An arginine on a helix, with acidic residues and hydrophobic patches elsewhere in the site, is a landmark of this target, a DUF6438 domain-containing protein from a Saprospiraceae bacterium. The binder is a nanobody, numbered sequentially along its chain rather than by an antibody scheme.

Target sequence: MNKPVRISRAVIMTKGPCFGNCGVYSITVLQNGIALLEGKEHVELKGVYFTELNDDVFSSLVRDLKKIDHSKLQDRYFINIPDLPSTAFQFYNTQGEKIKEVTSNTKLPDDLQEIQTKLANISKSSAWTQIQKKEDMINPEIIYNELQIDLDSSYTIENLISDYSLYNLKVVHKLSPYMNLYLVTYDGDSIGKYEMLMTLRRLKGVRTALFNRKLKSREE

Starting nanobody: DVQLVESGGGLVQAGGSLRVSCAASGRTPAIAVYGWFRQAPGKEREFVAAIKWRGGRTYYADSVKGRFTISRDSAKNTVYLQMNSLKPEDTAVYYCAADKQDRYFISTDEDDYDYWGQGTQVTVSS

Modelled complex:
């Protein structure tokens, strides 16, 4: 009947901490050319950012990803020296299925080294828009599996739930008797929170989407 | 749900022009791509052209590139296919289709399109 929409990743790269000033960040590239950057430490861009990759950048990356023979990659490239810079990759096919994970604290095969270099360059040189401040990334008042969604009249909550049923999107309740404003939940284990947020914000019929926050006490 | 209704088909002389339209009705905000396919008698349905709703990026089959133009009117939820320099080989039923999945590369695979119109006949006489 109604086929659900899939939010499909192409690659995730995560740079871990080291002894020293290694940049700590992750970059997620979706199959539709959107990229998400989470900058934590020792990087110029701290916080959460998104961009739409230009055609040359995205096409070049996809071309390099397609060259990888995953059957020849090890799961780990590891030397037993503590606190070395680390890199993790998650690779996905065009259907959004994870096909390989690789972790490394040492030299990567040439194909993966090219991917690391491209993603690092994207993280530094793309036209990034901040979507969340660094301090809010660890803010306990934010409820990341709950979204406040304001719909215009062209899109119903039933259609939204049906379209994103792969992520168990469910209505908790309507937030106003007078507005198309809803509180919804989704399965945070099945999709990244910033991937879900930015997918919904880009829909024509969604006027706003925000992570829910805990209620302030009125007694204080 | 989503309904797609084509119009504007007809008979036209070779070298002539024709514009077909696809009106989308129902709840349409989830559609990422609108496309045109065509099926000549005795042949498999084939991709013609498509347009991304967000950003307006287009893609054309090689057989129609330079002669056909796809466009959209967001206010009317309508997609157009302007067909110029028509050839007898363009004779077919033209179908409007819609893909909910936002893909970086527009799909030419009919199985990726979720919604289909009933079709409009275009006949190009020699």
């Amino acid at each position: 009947m109604n086929k659900p929409v899939r939010i499909s990743r192409a690659v995730i790269m995560t740079k871990g901490p080291c002894f020293g000033n290694c940049g700590v960040y992750s970059i997620t590239v979706l199959q539709n050319g959107i990229a998400l950057l989470e900058g934590k430490e020792h990087v110029e861009l701290k916080g959460v950012y998104f961009t739409e990759l230009n055609d040359d950048v995205f096409s070049s990356l996809v071309r390099d990803l397609k060259k990888i023979d995953h059957s020849k990659l090890q799961d780990r490239y590891f030397i037993n020296i503590p606190d070395l810079p680390s890199t993790a990759f998650q690779f996905y096919n065009t259907q959004g299925e994870k096909i390989k994970e690789v972790t490394s604290n040492t030299k990567l095969p040439d194909d993966l080294q090219e991917i690391q270099t491209k993603l690092a360059n994207i993280s530094k040189s793309s036209a990034w828009t901040q979507i969340q401040k660094k301090e809010d990334m660890i803010n306990p008042e934010i409820i990341y599996n709950e979204l406040q969604i304001d719909l215009d009249s062209s899109y119903t909550i039933e259609n939204l739930i049906s379209d994103y049923s792969l992520y168990n999107l469910k209505v908790v309740h309507k937030l106003s008797p007078y507005m198309n404003l809803y509180l919804v939940t989704y399965d945070g284990d099945s999709i990244g929170k910033y991937e879900m947020l930015m997918t919904l914000r880009r829909l024509k019929g969604v006027r706003t989407a925000l992570f829910n926050r805990k209620l302030k006490s009125r007694e204080e | 749900d989503v309904q797609l209704v084509e119009s504007g088909g007809g008979l036209v002389q070779a070298g002539g022009s024709l514009r077909v339209s696809c009106a989308a009705s129902g709840r349409t905000p989830a559609i990422a791509v609108y496309g045109w396919f065509r099926q000549a008698p005795g042949k498999e349905r084939e991709f013609v052209a498509a347009i991304k709703w967000r950003g307006g990026r287009t893609y054309y089959a090689d057989s129609v590139k330079g002669r056909f133009t796809i466009s959209r009117d967001s206010a009317k939820n309508t997609v157009y296919l302007q067909m110029n320099s028509l050839k007898p080989e363009d004779t077919a039923v033209y179908y409007c289709a819609a893909d909910k999945q936002d893909r970086y590369f527009i799909s030419t695979d009919e199985d990726d399109y979720d919604y289909w119109g009933q079709g409009t006949q275009v006949t190009v006489s020699s």

All structures and binding changes here are computed from predicted interfaces, not measured. Each design makes a swap in the incumbent, the best nanobody so far.

Q: True or false: Arg54Asn makes the nanobody a weaker predicted binder.

A: True, it is predicted to weaken. In CDR2, Arg54 lies against the target's Arg202 despite their shared charge and hydrogen-bonds to its backbone. With asparagine, the model finds no reliable binding arrangement. The shorter side chain probably lacks the reach.

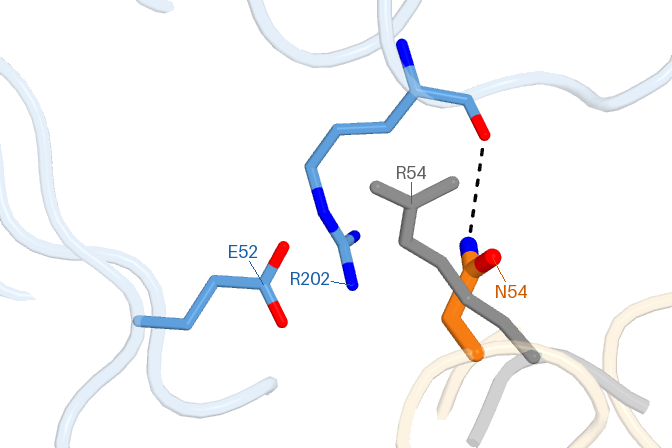
Arg54Asn near the target's Glu52 and Arg202, with the old side chain gray, the new one orange and target residues blue. These views use one predicted model apiece and draw its polar contacts as dashes; the description keeps to bonds found in a majority of the models.

Q: Is predicted binding lost with Tyr104Phe?

A: No, it is about preserved, and the incumbent stays. Tyr104, in CDR3, rests against the target's Asn32, Gly33, Asp55 and Phe58. Phenylalanine keeps these contacts but drops the hydrogen bond to Asp55, and the nanobody's Pro29 leaves the target's Tyr155. The ring seems to matter more than its hydroxyl.

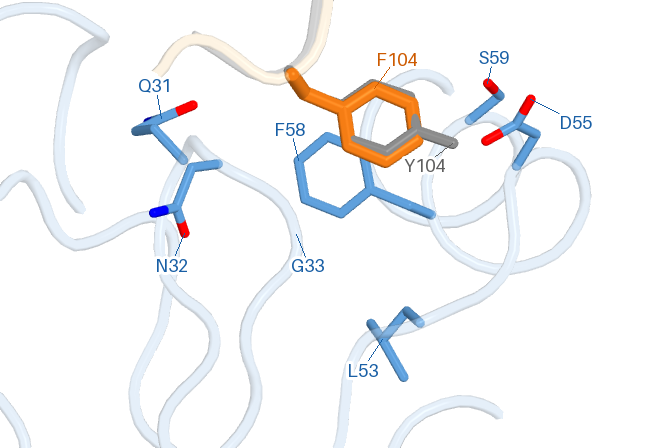
Tyr104Phe among target residues including Asn32, Gly33, Asp55 and Phe58.

Q: Can Arg54Tyr be regarded as beneficial for engaging the target?

A: No, it is predicted to be highly detrimental. Arginine's hold on the target's Arg202 gives way to an uncertain placement of the nanobody. Tyrosine offers size and a hydrogen-bond donor, but its stiff ring presumably cannot follow the path of a flexible chain.

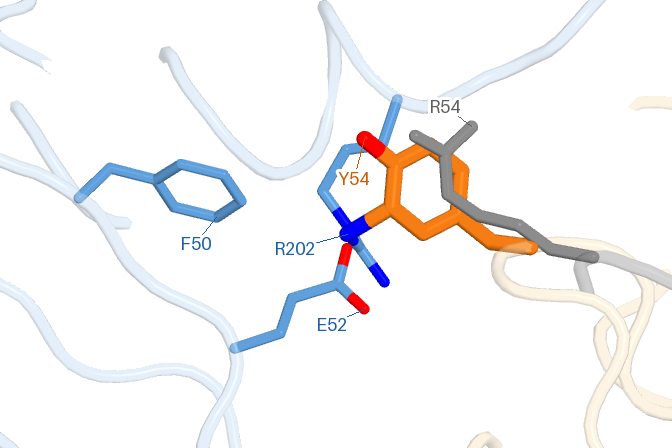
Arg54Tyr with the target's Phe50, Glu52 and Arg202.

Q: Would the Pro29Ile variant bind less well than the incumbent?

A: Yes, far less well, the model predicts. Pro29, in CDR1, nestles against the target's Ser154 and Tyr155, whereas the variant has no dependable docking. Isoleucine is also nonpolar, so the loss may lie in proline's compact shape or its restraint of the backbone.

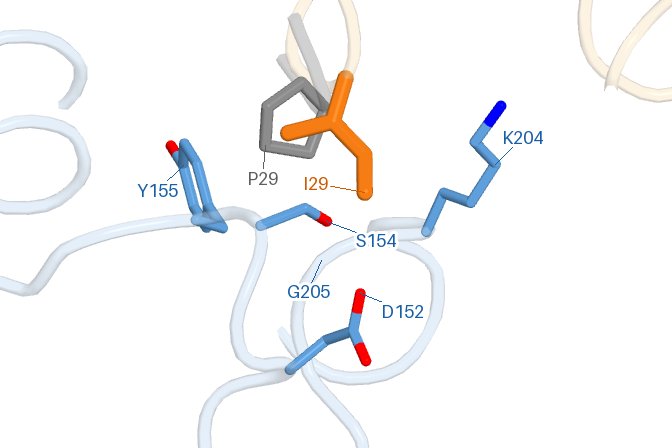
Pro29Ile beside the target's Ser154, Tyr155 and Lys204.

Q: How does Gln101Thr change binding?

A: It sharply erodes predicted binding. Gln101, in CDR3, lies along the target's Arg6 and hydrogen-bonds to its backbone. Threonine leaves the complex poorly defined. Although polar, it is short and branched, and probably cannot span the same gap.

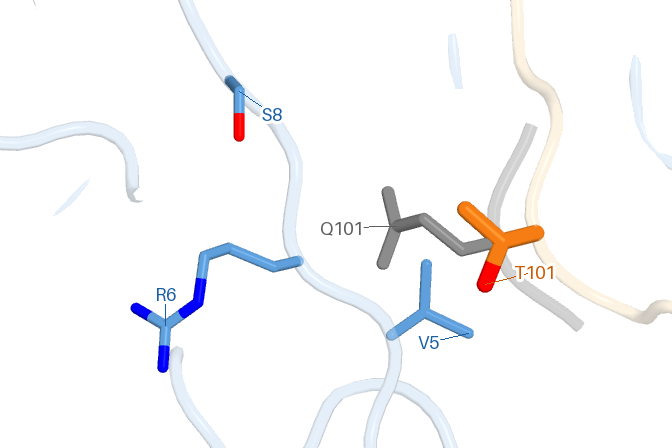
Gln101Thr with the target's Val5, Arg6 and Ser8.

Q: Does the Arg103Asp variant retain less affinity than the incumbent?

A: No, it is predicted to hold more, and it becomes the incumbent. Arg103, in CDR3, only grazes the target's Asn32, while aspartate settles against Gln31. Its neighbors shift too. Tyr104 leaves the target's Asn32 and Gly33 for Ser59 and Val62, Phe105 reaches Val62, and Asp102 loses its hydrogen bond to Asn32. The smaller, acidic residue may let the loop sit better along that target helix.

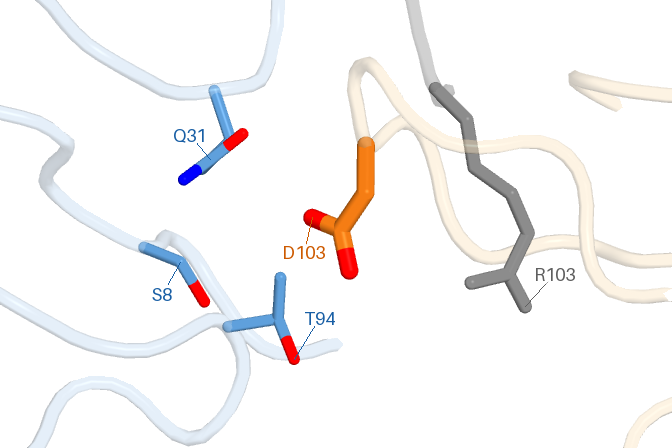
Arg103Asp near the target's Ser8, Gln31 and Thr94.

Q: True or false: Tyr104Asn weakens predicted binding.

A: True, and by a large margin. Tyr104 now covers the target's Phe58, Ser59 and Val62, hydrogen-bonds to Ser59 and pairs backbones with Gln31. The asparagine variant cannot be placed with confidence. Since phenylalanine was tolerated in the earlier arrangement, the missing aromatic surface is the likely cause.

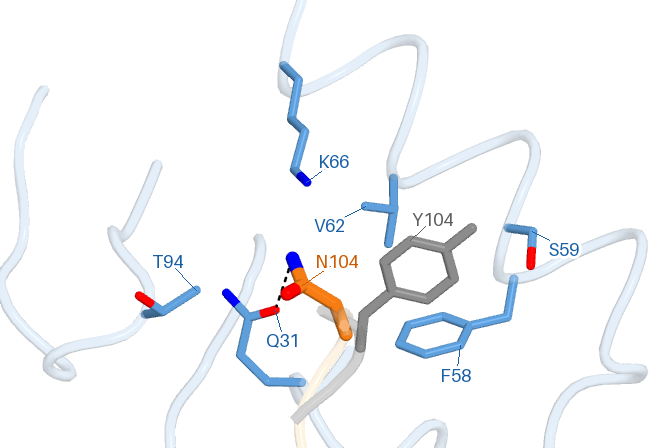
Tyr104Asn with the target's Gln31, Phe58, Ser59 and Val62.

Q: Is binding lost with Pro29Tyr?

A: Yes, predicted binding declines. Proline touches the target's Ser154, Tyr155 and Lys204. Tyrosine trades Tyr155 for Asp152 and Gly205, while in CDR3, Lys100, Asp102 and Asp103 lose close contact with the target's Val5, Asn32 and Gln31, respectively. The larger ring seems to nudge the whole nanobody out of position.

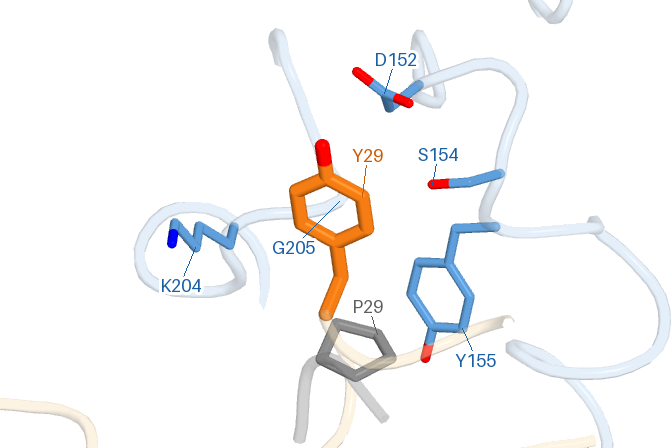
Pro29Tyr among the target's Asp152, Ser154, Tyr155, Lys204 and Gly205.

Q: Can Lys100Ile be considered helpful for engaging the target?

A: No, it is computed to be very harmful. Lys100, in CDR3, forms a salt bridge with the target's Asp163, hydrogen-bonds to Asn2 and the Lys3 backbone, and leans on Val5. No convincing complex emerges with isoleucine, which might suit the valine but cannot supply the charged tip.

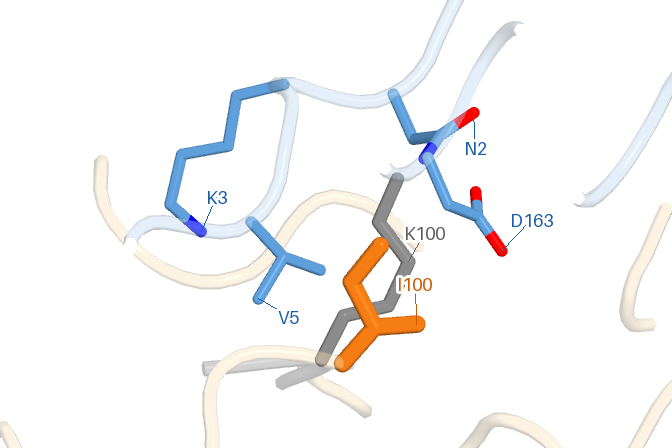
Lys100Ile with the target's Asn2, Lys3, Val5 and Asp163.

Q: Would the Arg54Phe variant bind less well than the incumbent?

A: Yes, it is expected to bind much less well. Arg54 now forms a salt bridge with the target's Glu52 while lying against Arg202. With phenylalanine, the docking becomes doubtful. Removing the like charge beside Arg202 apparently cannot repay the loss of arginine's reach and polar bonding.

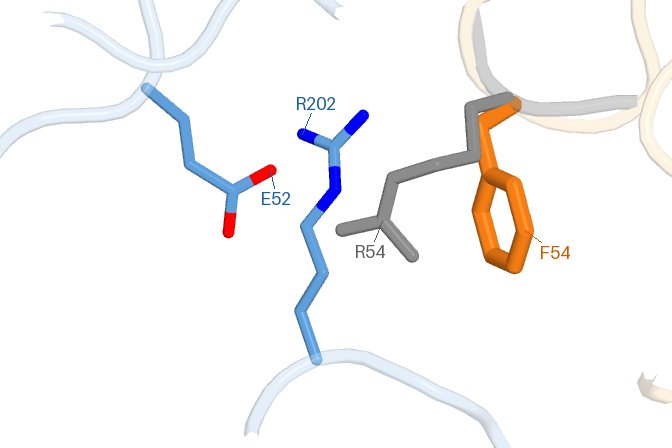
Arg54Phe, laid onto the earlier design's pose, with the target's Glu52 and Arg202.

Q: Briefly, what does Ala30Pro do to binding?

A: It greatly boosts predicted binding, and this design takes over as incumbent, keeping Asp103. Ala30, in CDR1, just brushes the target's Tyr155, Asp163 and Leu203. Proline fits snugly against Tyr155 and Leu203, and the nanobody's Arg27 gains a hydrogen bond to the target's Ser153 backbone. The ring plausibly fills a hydrophobic recess while stiffening the loop.

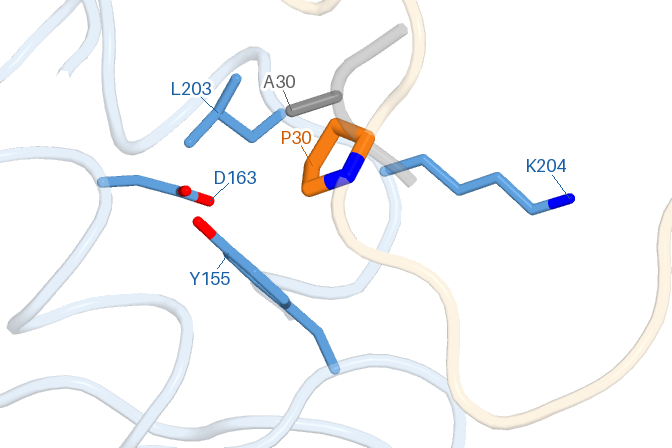
Ala30Pro beside the target's Tyr155, Asp163, Leu203 and Lys204.

Q: Does the Pro29Arg variant retain less affinity than the incumbent?

A: Yes, it is predicted to retain less. Arginine keeps proline's contact with the target's Tyr155, touches Asn159, hydrogen-bonds to Asn2 and forms a salt bridge with Asp163. These additions do not explain a decline. As with isoleucine and tyrosine, losing proline's control of the loop may be the cost.

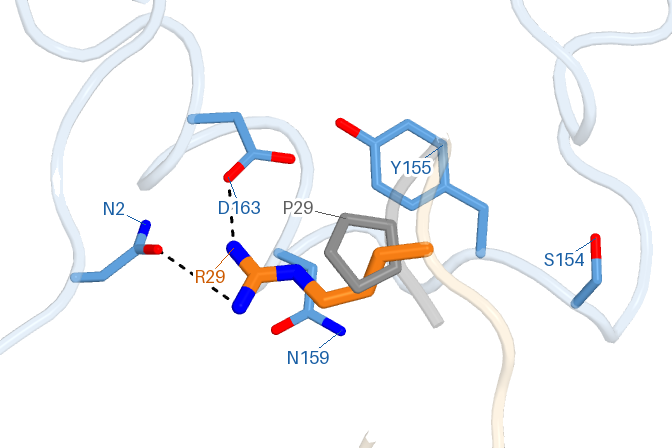
Pro29Arg with the target's Asn2, Tyr155, Asn159 and Asp163.

Q: True or false: Arg54Ile makes the nanobody a weaker binder.

A: True, it is much weaker in the prediction. Isoleucine still touches the target's Arg202, but loses both the hydrogen bond to its backbone and the salt bridge with Glu52. Together with the other swaps here, this suggests that the position needs a long, positively charged hydrogen-bond donor.

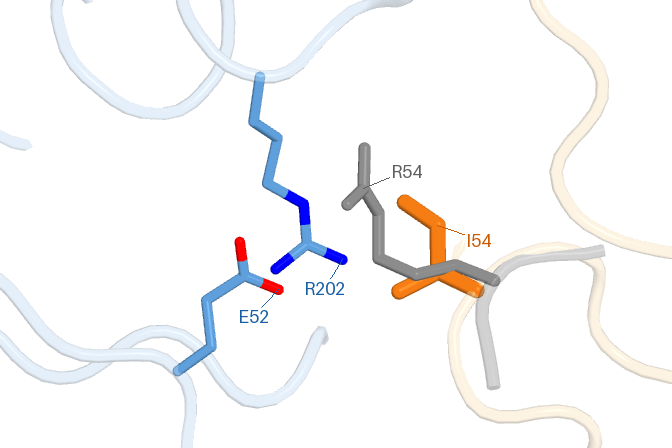
Arg54Ile near the target's Glu52 and Arg202.

Q: Is binding lost with Tyr113Glu?

A: Yes, modelled binding falls steeply. Tyr113, in CDR3, only skims the target's Lys3. Glutamate makes no lasting target contact, and the nanobody's Lys100 slips off the target's Val5. Such small changes hardly explain the drop, though tyrosine may support the loop's own fold.

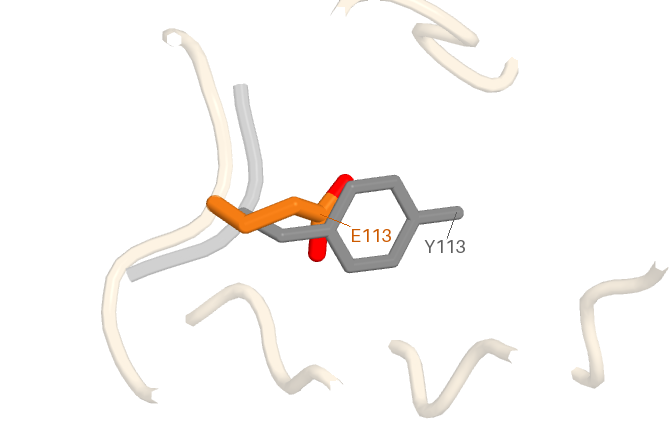
Tyr113Glu, with no target residue close enough to be drawn.

Q: Can Asp114Met be regarded as beneficial for engaging the target?

A: No, it is predicted to be detrimental. Asp114, in CDR3, has only a glancing contact with the target's Lys3. Methionine lies against both Asn2 and Lys3, but the nanobody's Arg27 loses its hydrogen bond to the target's Ser153. Aspartate's attraction to the lysine, a salt bridge in the starting design, may be worth more than the added surface.

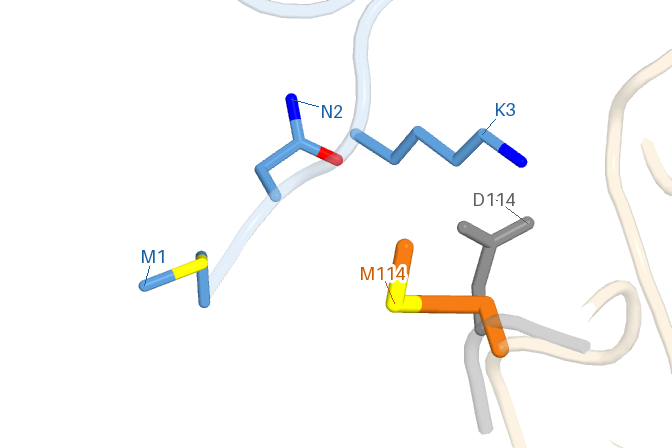
Asp114Met with the target's Met1, Asn2 and Lys3.

The best design overall is Ala30Pro + Arg103Asp. It is predicted to bind far better than the starting nanobody, with moderate confidence in the modelled interface.

Final nanobody: DVQLVESGGGLVQAGGSLRVSCAASGRTPPIAVYGWFRQAPGKEREFVAAIKWRGGRTYYADSVKGRFTISRDSAKNTVYLQMNSLKPEDTAVYYCAADKQDDYFISTDEDDYDYWGQGTQVTVSS

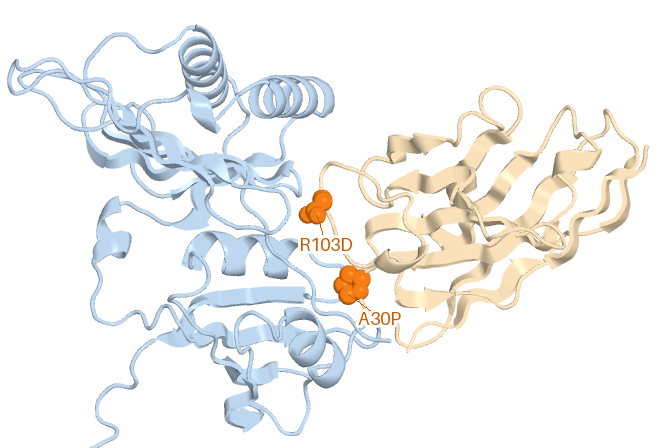
The final complex, with the target pale blue, the nanobody pale orange and the side chains changed by Ala30Pro + Arg103Asp as orange spheres.

Q: What does this target want from a binder?

A: In CDR1, the predictions favor compact, rigid prolines at 29 and 30, against the target's Tyr155 and Leu203. In CDR2, they favor arginine at 54, reaching the target's Glu52 and the Arg202 backbone.

In CDR3, they favor lysine at 100 for the target's Asp163 and N-terminal segment, and glutamine at 101 for the Arg6 backbone. Aspartate suits 103, where it forms a salt bridge with Arg6 in the final model. Position 104 calls for an aromatic ring over the target's Phe58 and Val62. Tyr113 and Asp114 are best kept, despite their faint contacts.

The predictions discourage shorter or aromatic side chains at 54, larger ones at 29, a hydrophobic one at 100, and small polar ones at 101 or 104. They also caution against judging a swap by added contacts alone, since Pro29Arg and Asp114Met both touch more of the target yet are predicted to bind less well.